Interviewer: The target is the bacterial toxin RelG: MDNYELRWKRSALKELRRLPPAAVLKLVELAESLTANPYPNGCRKLSGTEHTYRLRAGDYRLVYQVINGRLIIEVVKVGHRKEVYR

The starting minibinder is: MTDYEKLIKFAKNPDLLKDPKNMKEAIKIVKKLLSGKGVKKFLKFLKELSGDPEAGEFIEDVLNLIVKEAKKGNWKKVVKYLILFIILIMQLQ

Structure prediction before any mutation:
């Protein structure tokens, strides 16, 4: 049973709108899957953070935070893999 | 409840689509909305739902891709994409 609520930071929504439509659909699908499993295979915790993670979707990255006390997944950044690492 | 209202209900509670009866109803609705002249009316609804006049081109581009995917015939996938997109649009407000 899915217990997490998915939210998008306003800045992440602006980044998503700049991406090709196929990337948008893949990233939205990937983000929604986190509500059932916030730590899927391939997720990687970002160094220097406690609750921020990164997932890959082809050439794109999704950066999210897990807020366990409130059961919230918040997407904080999306973009092409080279830009997200900057 | 109108077809648009049913889609919003599914978007607000996507777990409802785990019930095959609800998925069958959603497919019926989406087939109607994405066929023929319904797409223009539905696009206008999505733009109005977003509340953001700057998002219109983005909404149209993604909807056009979903329509293209519908021609492949995998209606469960099309319904899932459309519901996810409606959820996203509601957050643009």
């Amino acid at each position: 049973m899915d217990n997490y609520e998915l939210r998008w930071k306003r800045s992440a929504l602006k980044e998503l709108r700049r991406l090709p439509p196929a990337a948008v659909l893949k990233l939205v699908e990937l983000a929604e899957s986190l509500t059932a499993n916030p730590y899927p295979n391939g997720c990687r915790k970002l160094s220097g953070t406690e609750h921020t993670y990164r997932l890959r979707a082809g050439d794109y990255r999704l950066v999210y935070q897990v807020i366990n006390g409130r059961l919230i997944i918040e997407v904080v950044k999306v973009g092409h893999r080279k830009e997200v690492y900057r | 409840m109108t077809d648009y209202e049913k889609l919003i209900k599914f978007a607000k509670n996507p777990d409802l689509l785990k019930d095959p009866k609800n998925m069958k109803e959603a497919i019926k609705i989406v087939k109607k909305l994405l066929s023929g002249k319904g797409v223009k009316k539905f696009l206008k609804f999505l733009k109005e739902l977003s509340g953001d006049p700057e998002a219109g081109e983005f909404i149209e581009d993604v909807l056009n891709l979903i329509v293209k995917e519908a021609k492949k015939g995998n209606w469960k996938k099309v319904v899932k994409y459309l519901i996810l997109f409606i959820i996203l649009i509601m957050q643009l407000q």

All structures and binding outcomes here are computed predictions, and none is backed by experiment.

Say we put A55L/F58Y into the binder. Gain, loss, or no real change?

Designer: A large predicted loss. In binder helix 5, F58 rests against target R17 and V24, while A55 grazes R17. The mutant has no reliable placement on RelG. Both side chains grow, so crowding is plausible, but neither can be singled out.

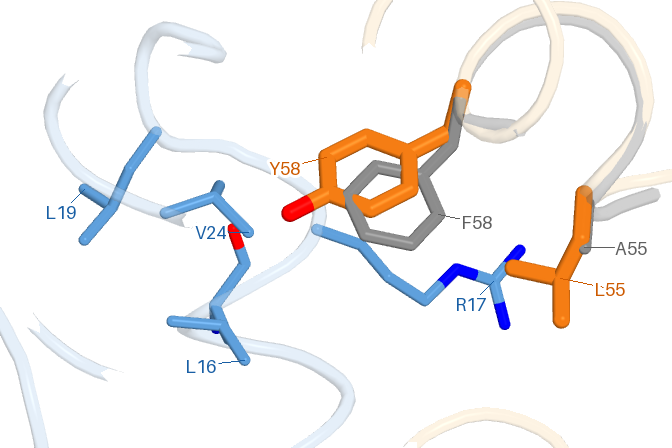
A55L/F58Y laid onto the earlier pose near target L16, R17, L19 and V24, with old side chains gray, new ones orange and target residues blue. Only one of the repeated predictions is pictured each time, with dashes for its possible hydrogen bonds; the text goes by what most predictions agree on, which may be fewer bonds.

Interviewer: Is L84K predicted to bind more strongly?

Designer: No, it appears weaker. L84, in binder helix 6, lies against target V28, E29 and E32. Lysine keeps E32 and forms a salt bridge with E29, but loses V28. Pairing opposite charges apparently isn't enough here.

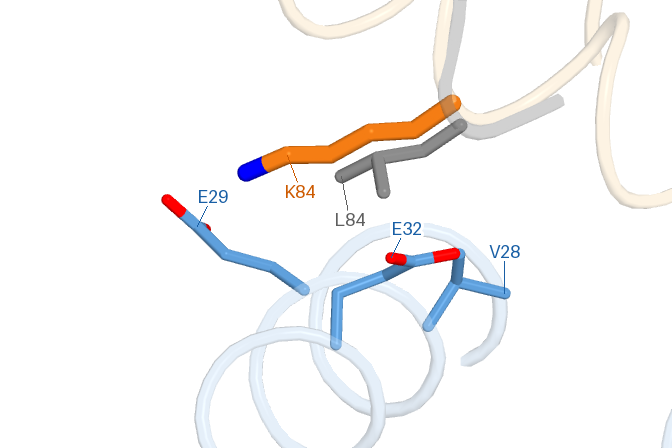
L84K beside target V28, E29 and E32.

Interviewer: Is Q93E a favorable change?

Designer: It is predicted to be unfavorable. The binder's last residue only brushes target R10, whether neutral or acidic, so the contacts don't explain the drop.

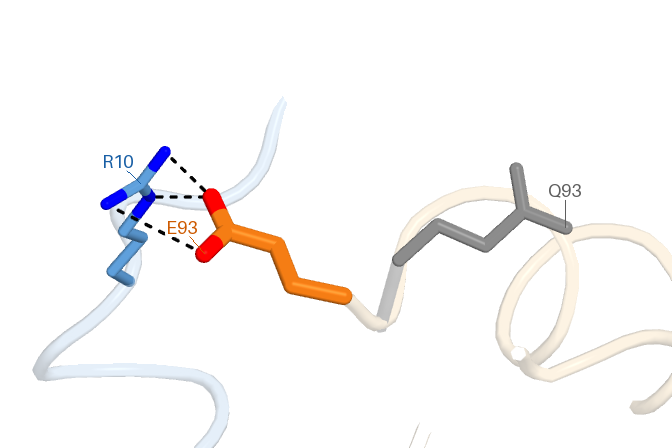
Q93E beside target R10.

Interviewer: Rank Y81L against the running best.

Designer: The running best, still the starting design, is modelled as stronger. Y81 in binder helix 6 leans on target L25, whereas leucine meets E29 instead. The aromatic ring may cover that hydrophobic spot better.

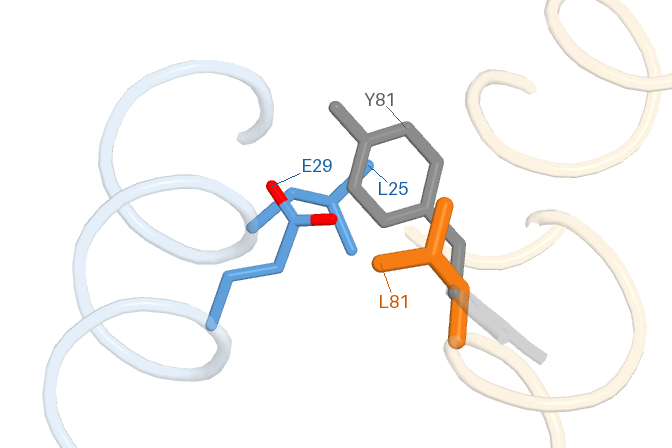
Y81L with target L25 and E29.

Interviewer: Is Y81L/L84Q expected to enhance or reduce affinity?

Designer: It is expected to reduce it. Leucine reaches target L25 and E29, while glutamine keeps only E32. Binder K77 gains a salt bridge to E29, but binder V62 and L65 lose target L25, and binder L88 loses target L16. Since Y81L is unfavorable alone, glutamine's share is unclear.

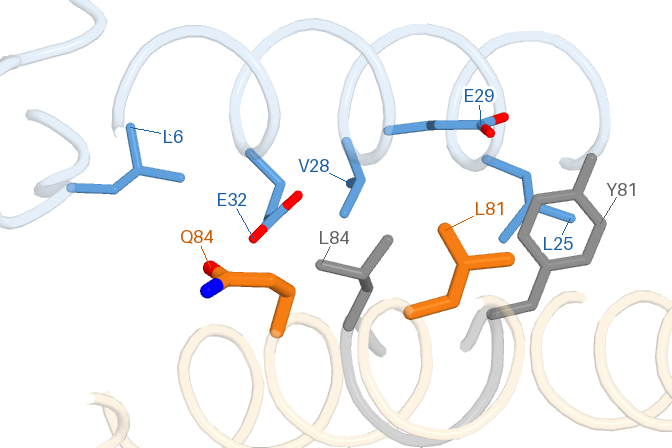
Y81L/L84Q with target L6, L25, V28, E29 and E32.

Interviewer: Would the binder bind better or worse after L84F?

Designer: Neither, the prediction is similar. Phenylalanine meets the same target residues as leucine, V28, E29 and E32, so the extra bulk seems to add nothing.

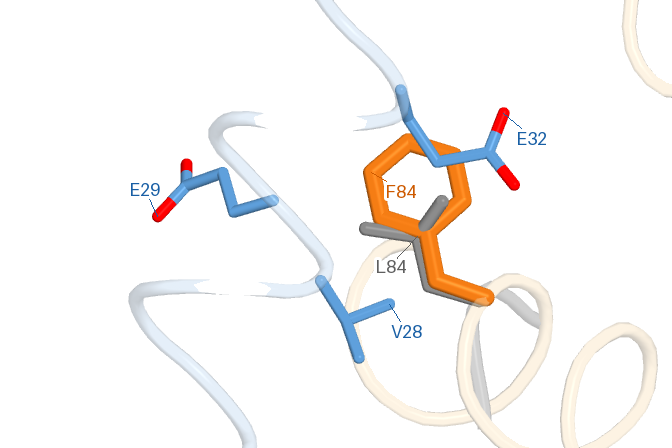
L84F beside target V28, E29 and E32.

Interviewer: Say we introduce L84N. Gain, loss, or no real change?

Designer: A predicted gain, and this becomes the running best. Asparagine touches only target E32, and binder I87 now settles against E32 too. A short, neutral polar side chain may suit this acidic edge better than a greasy or long one, though that is an inference.

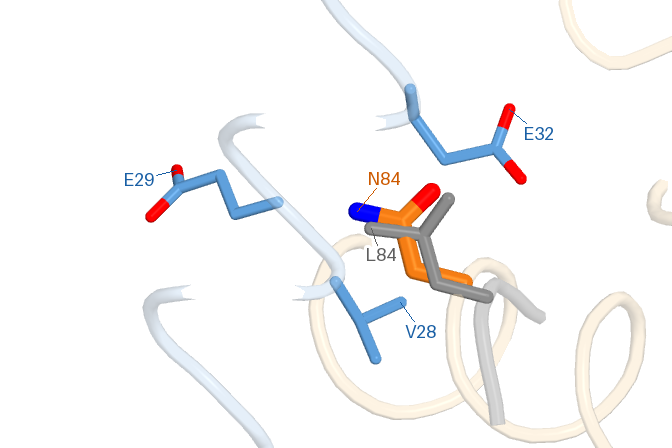
L84N beside target V28, E29 and E32.

Interviewer: On that background, is F58K/D61N predicted to bind more strongly?

Designer: No, it appears far weaker, with no dependable bound arrangement. Beforehand, binder F58 covers target R17 and V24, and D61, also in helix 5, skims target P21. Replacing a ring with a positive charge beside arginine could be costly, but the two substitutions aren't separated.

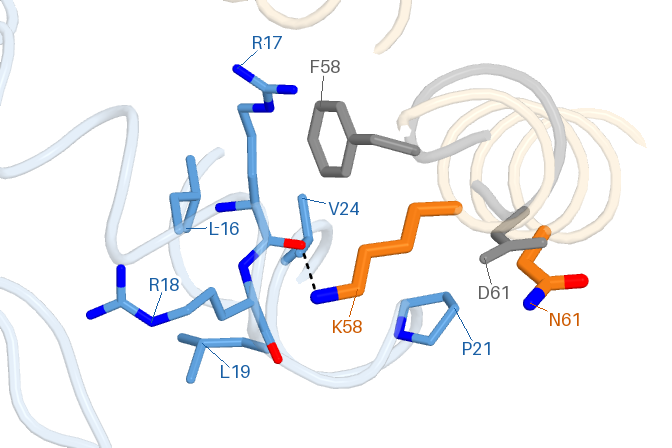
F58K/D61N near target L16, R17, P21 and V24.

Interviewer: Could you say whether L88R is favorable?

Designer: It is strongly unfavorable in the prediction. L88, in binder helix 6, nestles against target W8, L13 and L16, and with arginine the complex can't be modelled with confidence. Burying a charge in that hydrophobic patch probably strips away its water without supplying a partner.

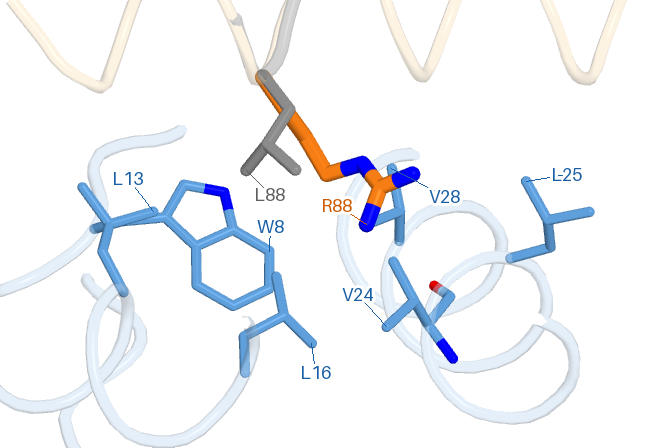
L88R laid onto the earlier pose among target W8, L13, L16, V24, L25 and V28.

Interviewer: Which binds more strongly, D15R/I66Y or the running best?

Designer: The running best, by a wide predicted margin. D15, in binder helix 2, has no stable target contact, while I66 in helix 5 sits against target L25. The mutant's placement is uncertain. Tyrosine may fit poorly there, but the charge reversal could also contribute.

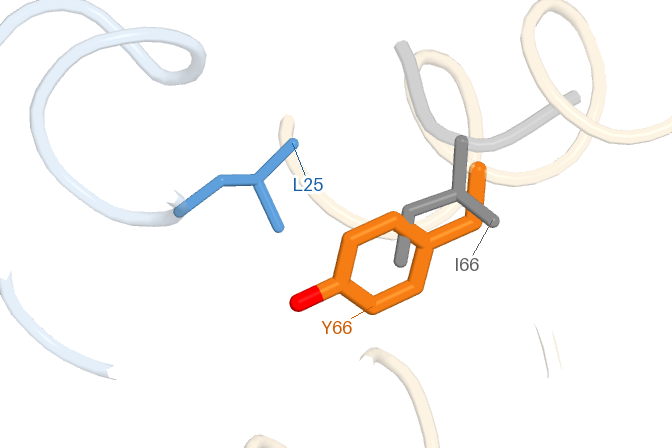
I66Y beside target L25.

Interviewer: Is L92M expected to be affinity-enhancing or affinity-reducing?

Designer: Expected to be enhancing, so it joins L84N in the running best. Near the end of binder helix 6, leucine presses on target L13, whereas methionine lightly touches both L13 and R17. Binder D15 also gains a hydrogen bond to target N3. Methionine's flexibility may ease the fit, but its own contacts don't explain the gain.

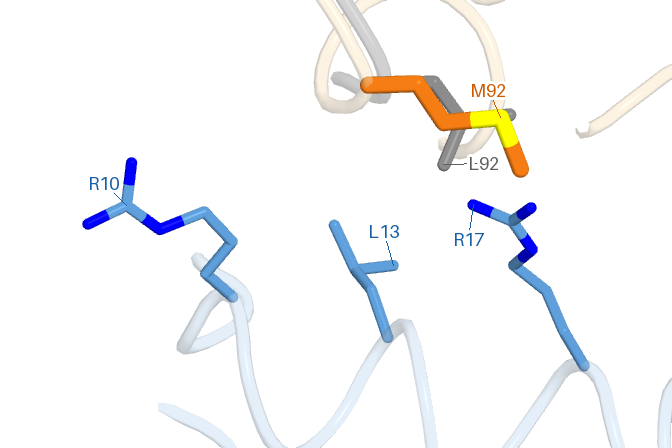
L92M with target R10, L13 and R17.

Interviewer: Would binding be better or worse after D52A?

Designer: Neither, it is predicted to be similar. This binder loop residue gives up its salt bridge to target R17. Binder E54's backbone hydrogen bond to R17 also goes, as does the bond from binder D15 to target N3. These polar links seem to contribute little overall, perhaps because water competes for them.

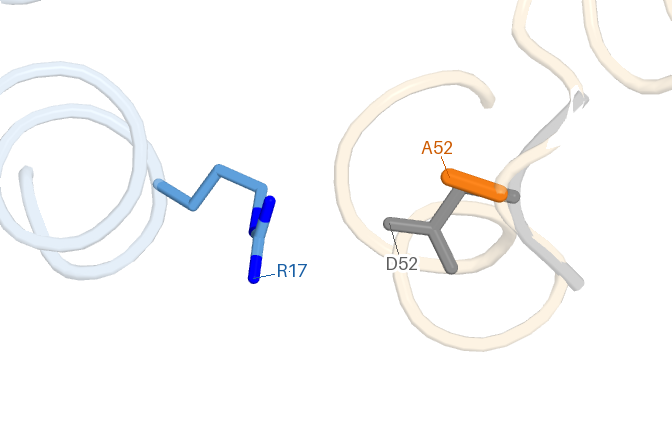
D52A beside target R17.

Interviewer: Say we make Q91L. Gain, loss, or no real change?

Designer: A predicted loss. Q91 in binder helix 6 hydrogen-bonds to the backbone of target strand residues L6 and W8, and lies against R7. Leucine touches W8, but its side chain can't make those bonds, which probably matters. Binder L88 also loses target W8, and binder D15 loses target N3.

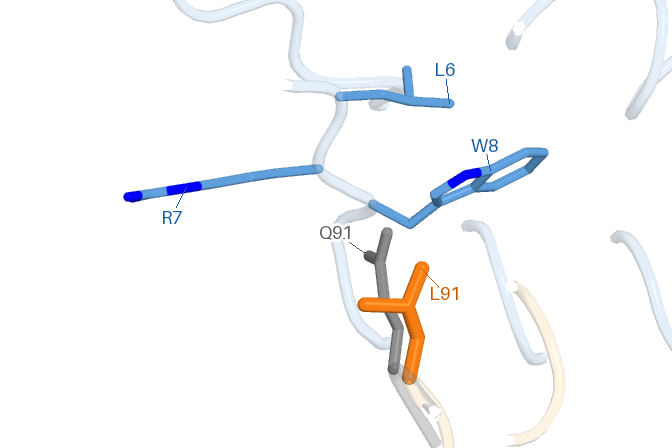
Q91L with target L6, R7 and W8.

Interviewer: Is D52K predicted to bind more strongly?

Designer: No, it appears comparable, and the running best stands. The salt bridge to target R17 and binder E54's backbone bond disappear again, and lysine sits near the like charge of target R10. Even reversed charge seems tolerated in this loop.

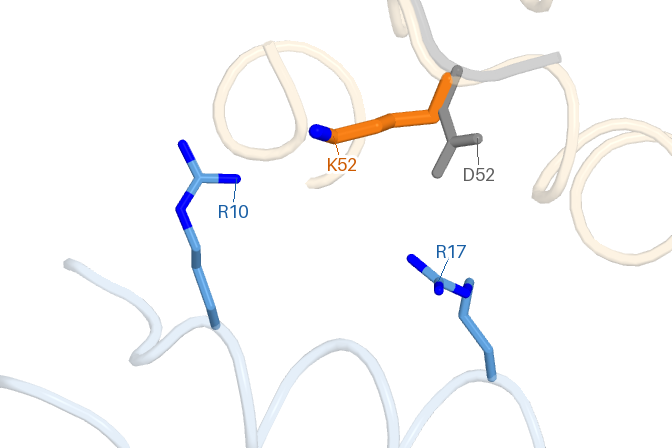
D52K with target R10 and R17.

Interviewer: Is K77Q/I87R a favorable change?

Designer: Yes, it is predicted to be favorable, and both are carried forward. In binder helix 6, K77 has no lasting target contact, whereas glutamine hydrogen-bonds to target E29. Arginine keeps isoleucine's packing against target E32 and adds a salt bridge to it. Binder Q91 also gains packing on target W8. Both substitutions plausibly suit the acidic edge, but neither can take sole credit.

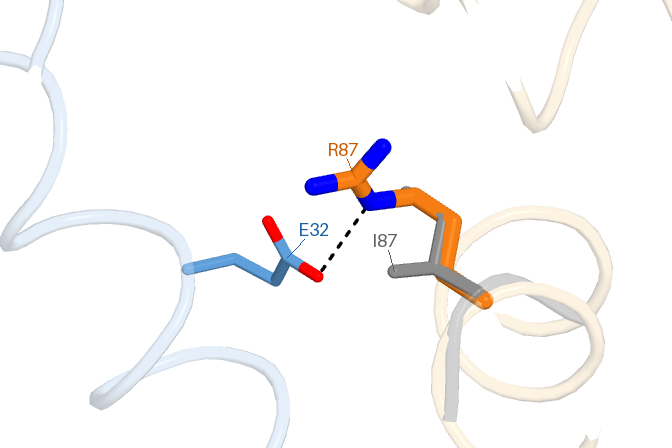
I87R beside target E32.

Interviewer: Rank A55Q/I66F against the running best.

Designer: The running best is predicted to bind more strongly. In binder helix 5, glutamine turns alanine's glancing contact with target R17 into packing and a hydrogen bond, and phenylalanine keeps isoleucine's contact with target L25. However, binder D52 loses its bridge to R17, and binder V62 loses target V24 and L25. The larger pair may nudge the helix out of position.

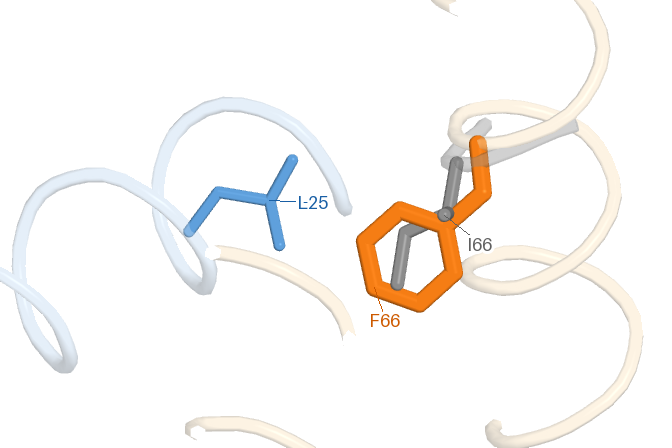
I66F beside target L25.

Interviewer: Which design ranks highest overall?

Designer: The K77Q/L84N/I87R/L92M mutant, predicted to bind far better than the start, with a confidently modelled interface: MTDYEKLIKFAKNPDLLKDPKNMKEAIKIVKKLLSGKGVKKFLKFLKELSGDPEAGEFIEDVLNLIVKEAKKGNWKQVVKYLINFIRLIMQMQ

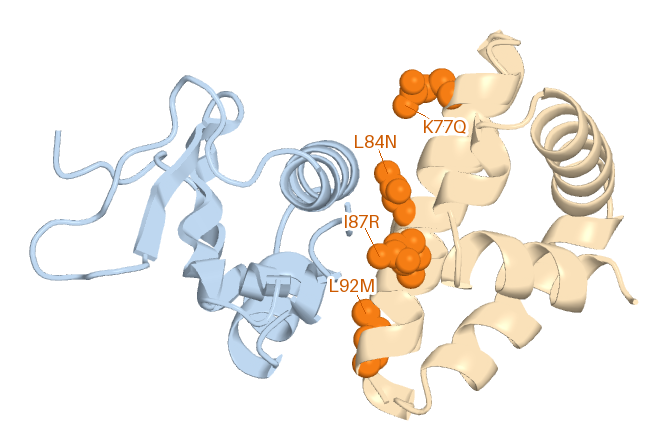
The final complex, with RelG pale blue, the binder pale orange and side chains that differ from the start as orange spheres.

Interviewer: What does this target want from a binder?

Designer: The predictions favor a hydrophobic center. Binder L88 meets target W8, L13, L16 and V28, and binder F58 covers target R17 and V24. Binder V62, L65, I66 and Y81 gather around target L25, with tyrosine preferred to leucine at 81.

Around that center, they favor glutamine at binder position 91 for the target strand's backbone, methionine at 92 and asparagine at 84. Binder Q77 and R87, taken together, suit target E29 and E32, while binder position 52 tolerates acidic, small or basic side chains.

They disfavor arginine at 88, lysine at 84, leucine at 91 and glutamate at 93. Every double substitution involving binder position 58 or 66 also fares worse, so the predictions favor keeping extra bulk and positive charge off that face of helix 5.